# Fitting a minibinder to a helical surface of acyl-coenzyme A thioesterase 13

The surface covered on acyl-coenzyme A thioesterase 13 from Clytia hemisphaerica was a largely hydrophobic helical patch, bordered by polar side chains and loops. A 63-residue minibinder lay against it through its second and third helices.

Target sequence: MASKNLIKLMRQGMSVLSNTNRMDRLAKNLEVIKASDTGKCTFQFKVEEEHLNGLGTLHGGYTAYILDYSTTGALMVMEGNRSGVSVDMSLSYMSAAKVGDIVTIETECKKKGRNIAFMEAEFKKDDKLLVTGKHTKFIG

Starting binder: SVRARVEELARQLREVRRRYAGRDDAAAHRLIELSLEAIEEEPTPTINSYVEQRIRLLEDALG

Predicted complex (target, then binder):
Amino acid sequence: MASKNLIKLMRQGMSVLSNTNRMDRLAKNLEVIKASDTGKCTFQFKVEEEHLNGLGTLHGGYTAYILDYSTTGALMVMEGNRSGVSVDMSLSYMSAAKVGDIVTIETECKKKGRNIAFMEAEFKKDDKLLVTGKHTKFIG
Amino acid sequence: SVRARVEELARQLREVRRRYAGRDDAAAHRLIELSLEAIEEEPTPTINSYVEQRIRLLEDALG
Repeated sequence: MASKNLIKLMRQGMSVLSNTNRMDRLAKNLEVIKASDTGKCTFQFKVEEEHLNGLGTLHGGYTAYILDYSTTGALMVMEGNRSGVSVDMSLSYMSAAKVGDIVTIETECKKKGRNIAFMEAEFKKDDKLLVTGKHTKFIG
Repeated sequence: SVRARVEELARQLREVRRRYAGRDDAAAHRLIELSLEAIEEEPTPTINSYVEQRIRLLEDALG
């Protein structure tokens, strides 16, 4: 179980990142719900107009960015870890989401070696699986 | 030692706090104070490692 202090620090760190002129501001609506030092974390955001593609559904590029952001955040709460750099990311898009939908992201560290971390995440609306993602990071 | 680690992190956080004192950045000020509180209340390896990374974030934002 993550401590109350860890979740407070994660939330405040995300707030600091959202105030920059860097790409991290794209996660300004992402909230951390649960965190574990094993890399199992729960994040959530509400789909807003700014997250949509030209067809009016949740943009696949935005979900790719959130995969990067959330799995990196999950890696960073695992003791001794660096944020690392991406080696590979892959996503499977199974169902669309629309404005007003609440999307929950469940992360997991599948394997962490000395130099490589294999992170995964599932994006869901209620019980419906929307996206699965894998994110391999160099941490050495 | 854990005590030595906490003392070094606290030193770094106080220096960062000094550098941010004249800045109108409420989010950063709150992160600094939460970090100081966390390492005093709960100096676990996880908290200490996460605070170290947040110090680097704050330093990078200063330029």

Binder L31 and L57 met target V16, while binder Y50 sat among target L6, L9, M10, M76 and V77. Each trial mutated the current lead, the best binder up to that point. All structures and binding effects described here came from computation rather than measurement.

## The binder helices along target Q12 and V16

Trial 1 changed A to K at position 61, where the alanine on helix 3 had no consistent target contact. Predicted affinity increased, and the variant became the current lead. K61 rested against target V16 and T20, although binder Q53 lost a hydrogen bond to the target M76 backbone. Lysine's long chain probably reached surface that alanine could not.

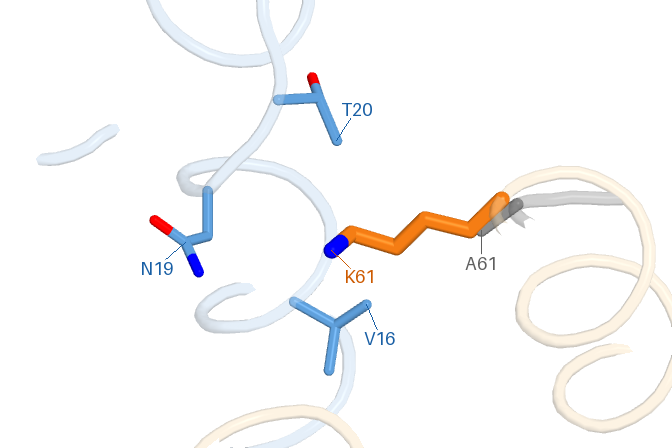
A to K at position 61 near target V16, N19 and T20, with the old side chain gray, the new one orange and target residues blue. Throughout, dashed lines are the polar contacts of just the one model drawn; a bond that most other predictions lack is treated as absent in the text.

Trial 2 combined A to S at position 28, R to P at 30, P to R at 45 and D to E at 60. The original residues had, respectively, grazed target V16, touched Q12, touched E79 and formed a salt bridge with R22. Predicted affinity decreased sharply. No reliable binding pose emerged; proline may have disrupted helix 2, though its effect was not isolated.

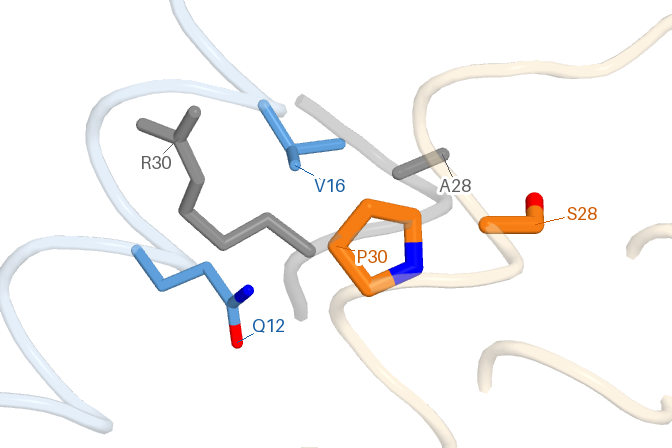
R to P at position 30 and A to S at 28, near target Q12 and V16.

Trial 3 changed L to R at position 34, I to L at 47 and S to D at 49. L34 had contacted target Q12, I47 had met target N5 and L6, and S49 had brushed target G80 and N81. A large decrease in predicted affinity followed. The binder could not be placed confidently, so contacts offered no explanation.

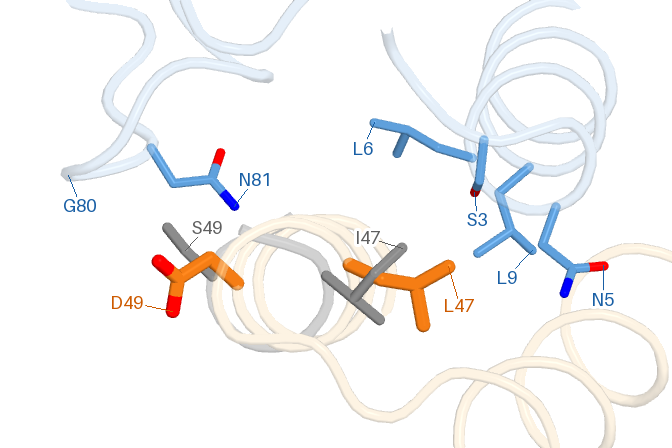
I to L at position 47 and S to D at 49, near target N5, L6, G80 and N81.

Trial 4 introduced A to S at position 27, R to K at 30, Q to Y at 53 and R to Y at 54. A27 and R30 had contacted target Q12, with A27 also touching target V16. Q53 had rested on target M76, and R54 had skimmed target G13, L17 and M76. Predicted affinity increased, and all four mutations were kept.

S27 and K30 still engaged target Q12, and Y53 met target N81. Y54 covered target L9 and G13 and hydrogen-bonded to that leucine's backbone. Its ring plausibly filled the space above the glycine, but no single mutation could be credited.

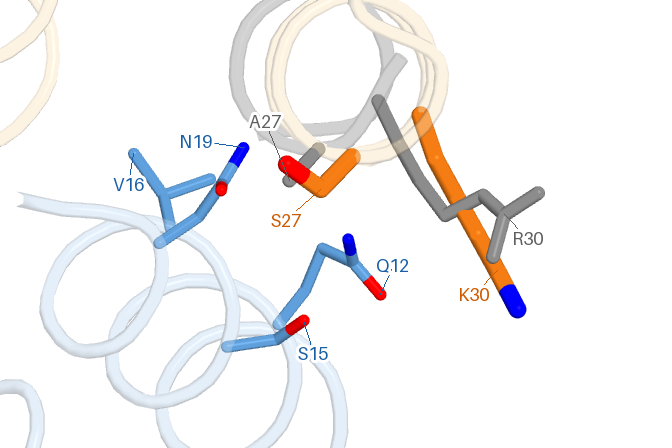
A to S at position 27 and R to K at 30, near target Q12 and V16.

## The polar edges at target N5 and R22

Trial 5 changed E to S at position 42, E to N at 52 and D to G at 60. E42, in a binder loop, had hydrogen-bonded to target S3 and N5, E52 had lacked a steady partner, and D60 had paired with target R22. Predicted affinity decreased steeply. S42 kept only the bond to target N5, N52 grazed target N81, and G60 lost contact. Missing polar interactions and glycine's poor helix propensity may both have contributed.

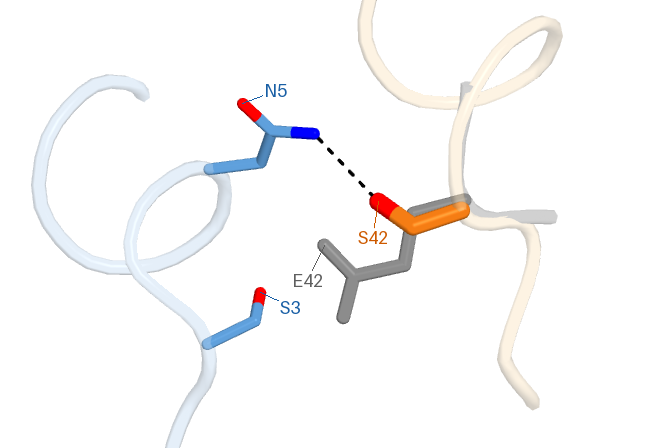
E to S at position 42, near target S3 and N5.

Trial 6 tested S to N at position 35, S to N at 49, Y to R at 53 and D to T at 60. In order, the old residues had brushed target L9, touched G80, touched N81 and paired with R22. Together these decreased predicted affinity. The asparagines added packing and R53 met target M76, but T60 scarcely reached target R22, a loss that perhaps outweighed the gains.

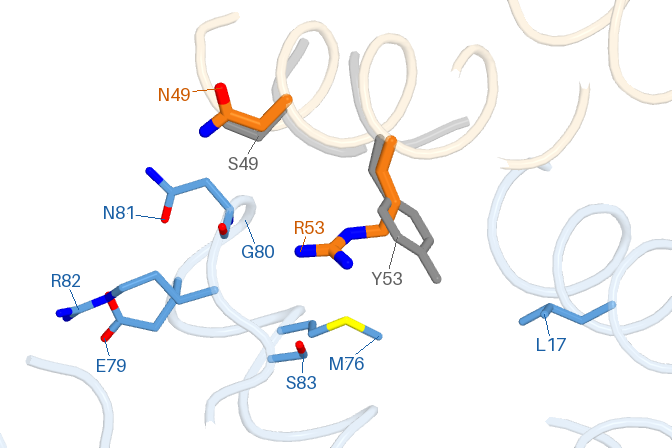
Y to R at position 53 and S to N at 49, near target M76, G80 and N81.

Trial 7 changed only D to N at position 60, the salt-bridge partner of target R22. Predicted affinity was essentially unchanged, and the current lead kept D60. N60 hydrogen-bonded to the arginine, while binder K61 lost a bond to the target N19 backbone. A neutral hydrogen bond apparently could stand in for the charge pair.

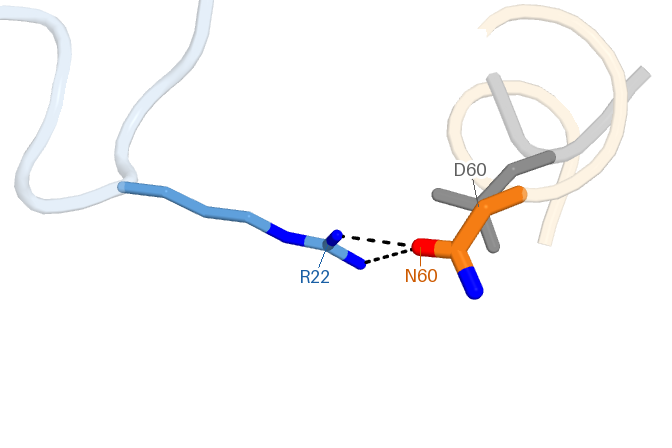
D to N at position 60, beside target R22.

## Around target V16, L17 and N19

Trial 8 brought D to T at position 25, T to V at 46 and L to I at 57. D25 had grazed target N19, T46 had touched target L6, and L57 had lain against target V16 and L17. Predicted affinity increased, making this the current lead. T25 made no steady contact, V46 stayed on target L6, and I57 retained target L17, while binder K61 gained a hydrogen bond to the target V16 backbone. That bond, or valine's better match to leucine, may have helped.

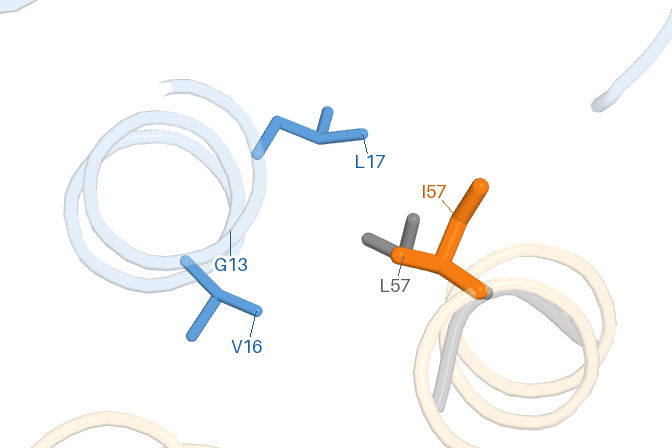
L to I at position 57, near target G13, V16 and L17.

Trial 9 changed S to L at position 27, R to L at 56, L to E at 58 and K to E at 61. S27 had made a backbone hydrogen bond with target Q12, R56 and L58 had skimmed target N81 and V16 respectively, and K61 had bonded to the backbone of target V16 and N19. Predicted affinity decreased greatly, with no dependable pose. One possible cause was that glutamate could not replace lysine as a hydrogen-bond donor.

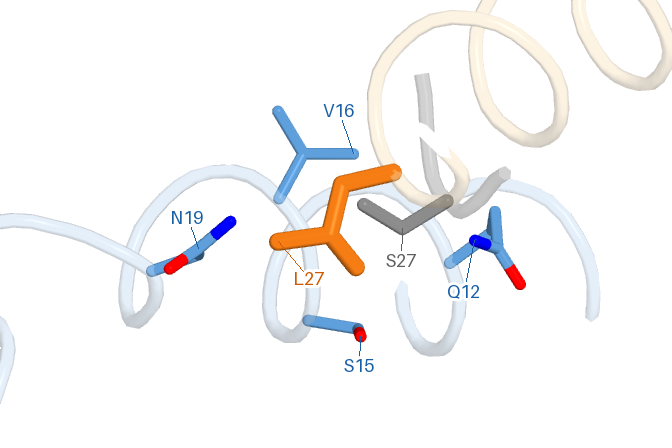
S to L at position 27, overlaid on the earlier design's pose near target Q12 and V16.

Trial 10 combined I to V at position 47, R to Y at 56 and K to L at 61. I47 had nestled against target N5, L6 and L9, R56 had brushed target N81, and K61 had bonded to the target backbone. The result was a decrease in predicted affinity. V47 made only glancing contacts, Y56 had no stable partner, and L61 touched target T20 without lysine's hydrogen bonds. Looser packing and the lost bonds were plausible causes.

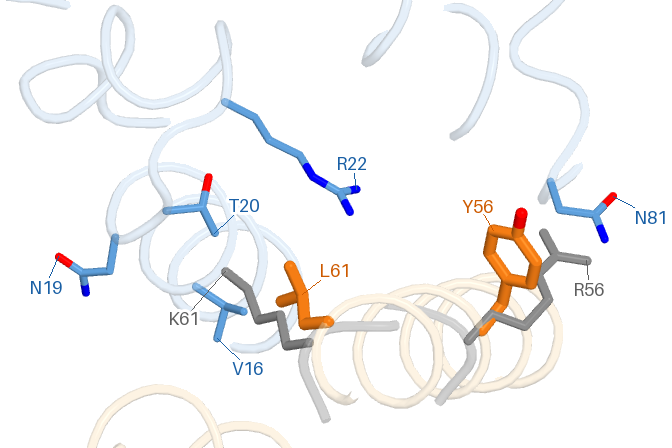
K to L at position 61 and R to Y at 56, near target V16, N19, T20 and N81.

## The patch around target L6, L9 and M76, and its borders

Trial 11 changed L to M at position 31, E to K at 42, I to L at 47 and E to F at 52. L31 had covered target Q12, G13 and V16, and E42 had bonded to target S3 and N5. I47 had met target N5, L6 and L9, while E52 had grazed target N81. Predicted affinity decreased sharply. Without a trustworthy pose the cause stayed unclear, although trial 3 had shared the leucine at 47.

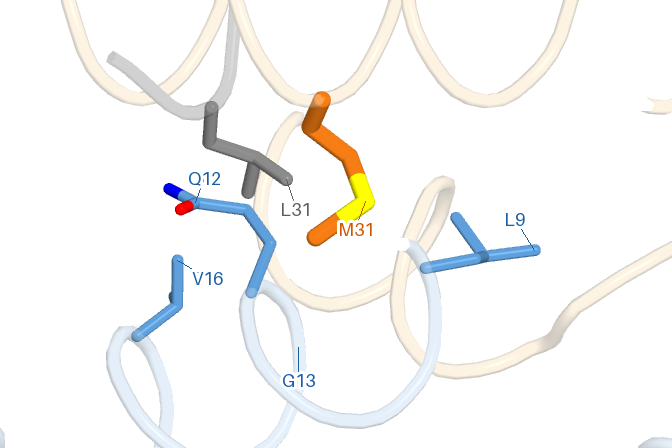
L to M at position 31, near target Q12, G13 and V16.

Trial 12 introduced A to D at position 28, K to E at 30, and Y to M at both 50 and 54. A28 had skimmed target V16, and K30 had touched target Q12. Y50 had contacted target L6, M10, M76 and V77, bonding to the valine's backbone, and Y54 had covered target L9 and G13. Predicted affinity decreased. Three positions kept their contacts, but M50 retained only target L6, and binder K61 lost its hold. Removing the ring and hydroxyl at 50 probably contributed.

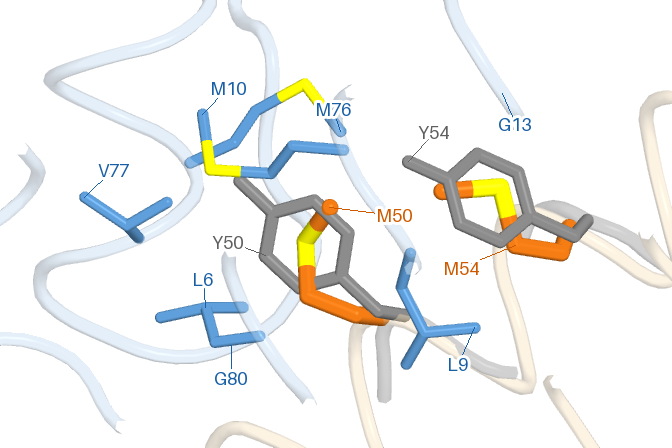
Y to M at positions 50 and 54, near target L6, L9, M10, G13, M76 and V77.

Trial 13 changed E to D at position 41, which had lightly touched target N5. Predicted affinity held about level, and the mutation was not kept. D41 gained a hydrogen bond to that asparagine, apparently worth little at this edge.

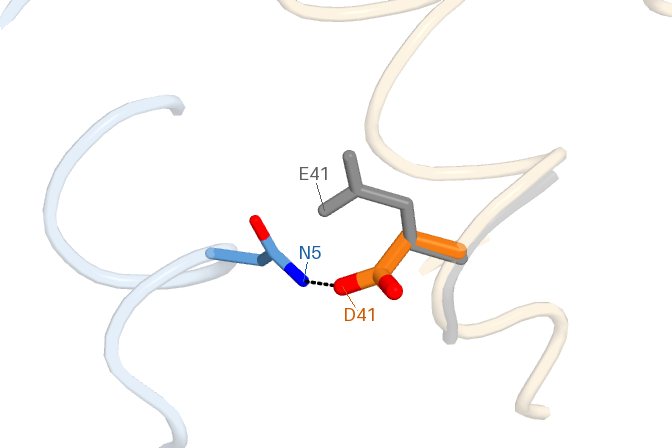
E to D at position 41, beside target N5.

Trial 14 changed A to P at position 38, where alanine had sat against target L9. This produced a large decrease in predicted affinity. P38 merely brushed target N5, binder E42 lost its bond to target S3, and binder I47 left target L9. Proline, lacking a backbone amide hydrogen, likely distorted helix 2.

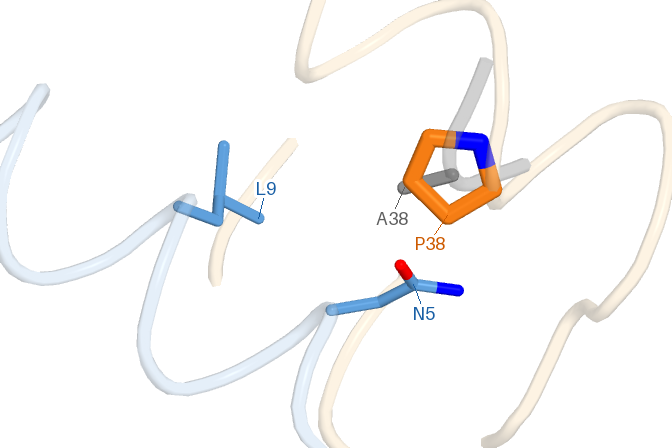
A to P at position 38, near target N5 and L9.

Trial 15 tested Y to L at position 53, whose ring by then lay against target L17, M76 and N81. Predicted affinity hardly moved, and Y53 stayed. L53 only grazed target M76, suggesting that the ring's contacts were dispensable.

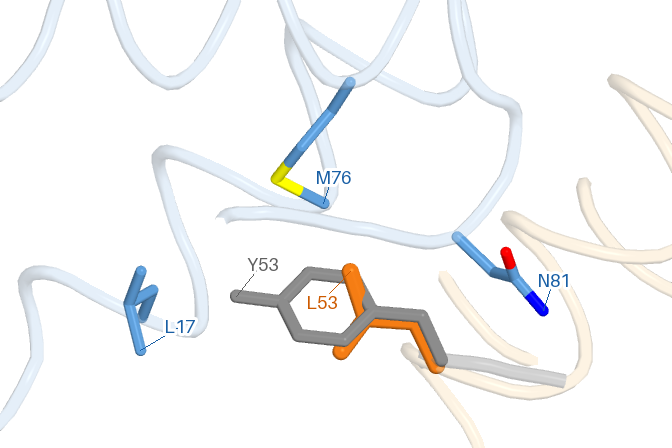
Y to L at position 53, near target L17, M76 and N81.

Trial 16 combined A to F at position 28, K to V at 30 and V to I at 51. A28 had skimmed target V16, K30 had touched target Q12, and V51 had brushed target L9. Predicted affinity decreased steeply. F28 settled against target V16 and the other two kept their contacts, so the contacts did not explain the loss.

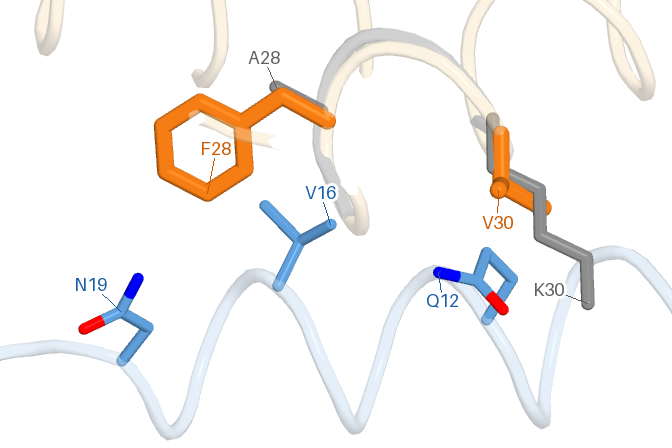
A to F at position 28 and K to V at 30, near target Q12, V16 and N19.

## The whole interface

The best design came from trial 8 and carried the mutations of trials 1, 4 and 8. Its interface was confidently modelled, with predicted affinity greatly increased over the start.

Final binder: SVRARVEELARQLREVRRRYAGRDTASAHKLIELSLEAIEEEPTPVINSYVEYYIRILEDKLG

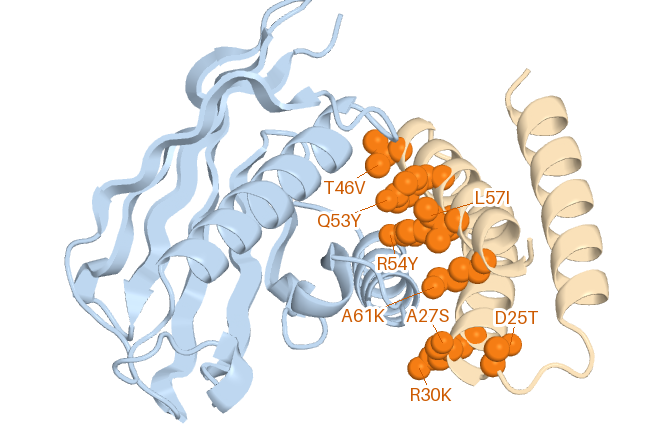
The final complex, with the target pale blue, the binder pale orange and side chains that differ from the start as orange spheres.

The predictions favored a hydrophobic center: binder L31 over target G13 and V16, A38 against target L9, V46 and I47 on target L6, and I57 on target L17. They also favored tyrosines at binder positions 50 and 54, the former spanning target L6 and V77, the latter covering target L9 and G13. Position 53 accepted tyrosine or leucine.

At the edges, the favored designs had binder E42 facing target S3 and N5, aspartate or asparagine at 60 facing target R22, and K61 reaching the target backbone. Most of these preferences were inferred from grouped mutations. The predictions argued against proline in helix 2 and, less directly, against smaller side chains at 47 or 50 and the loss of hydrogen bonding at 42, 60 or 61.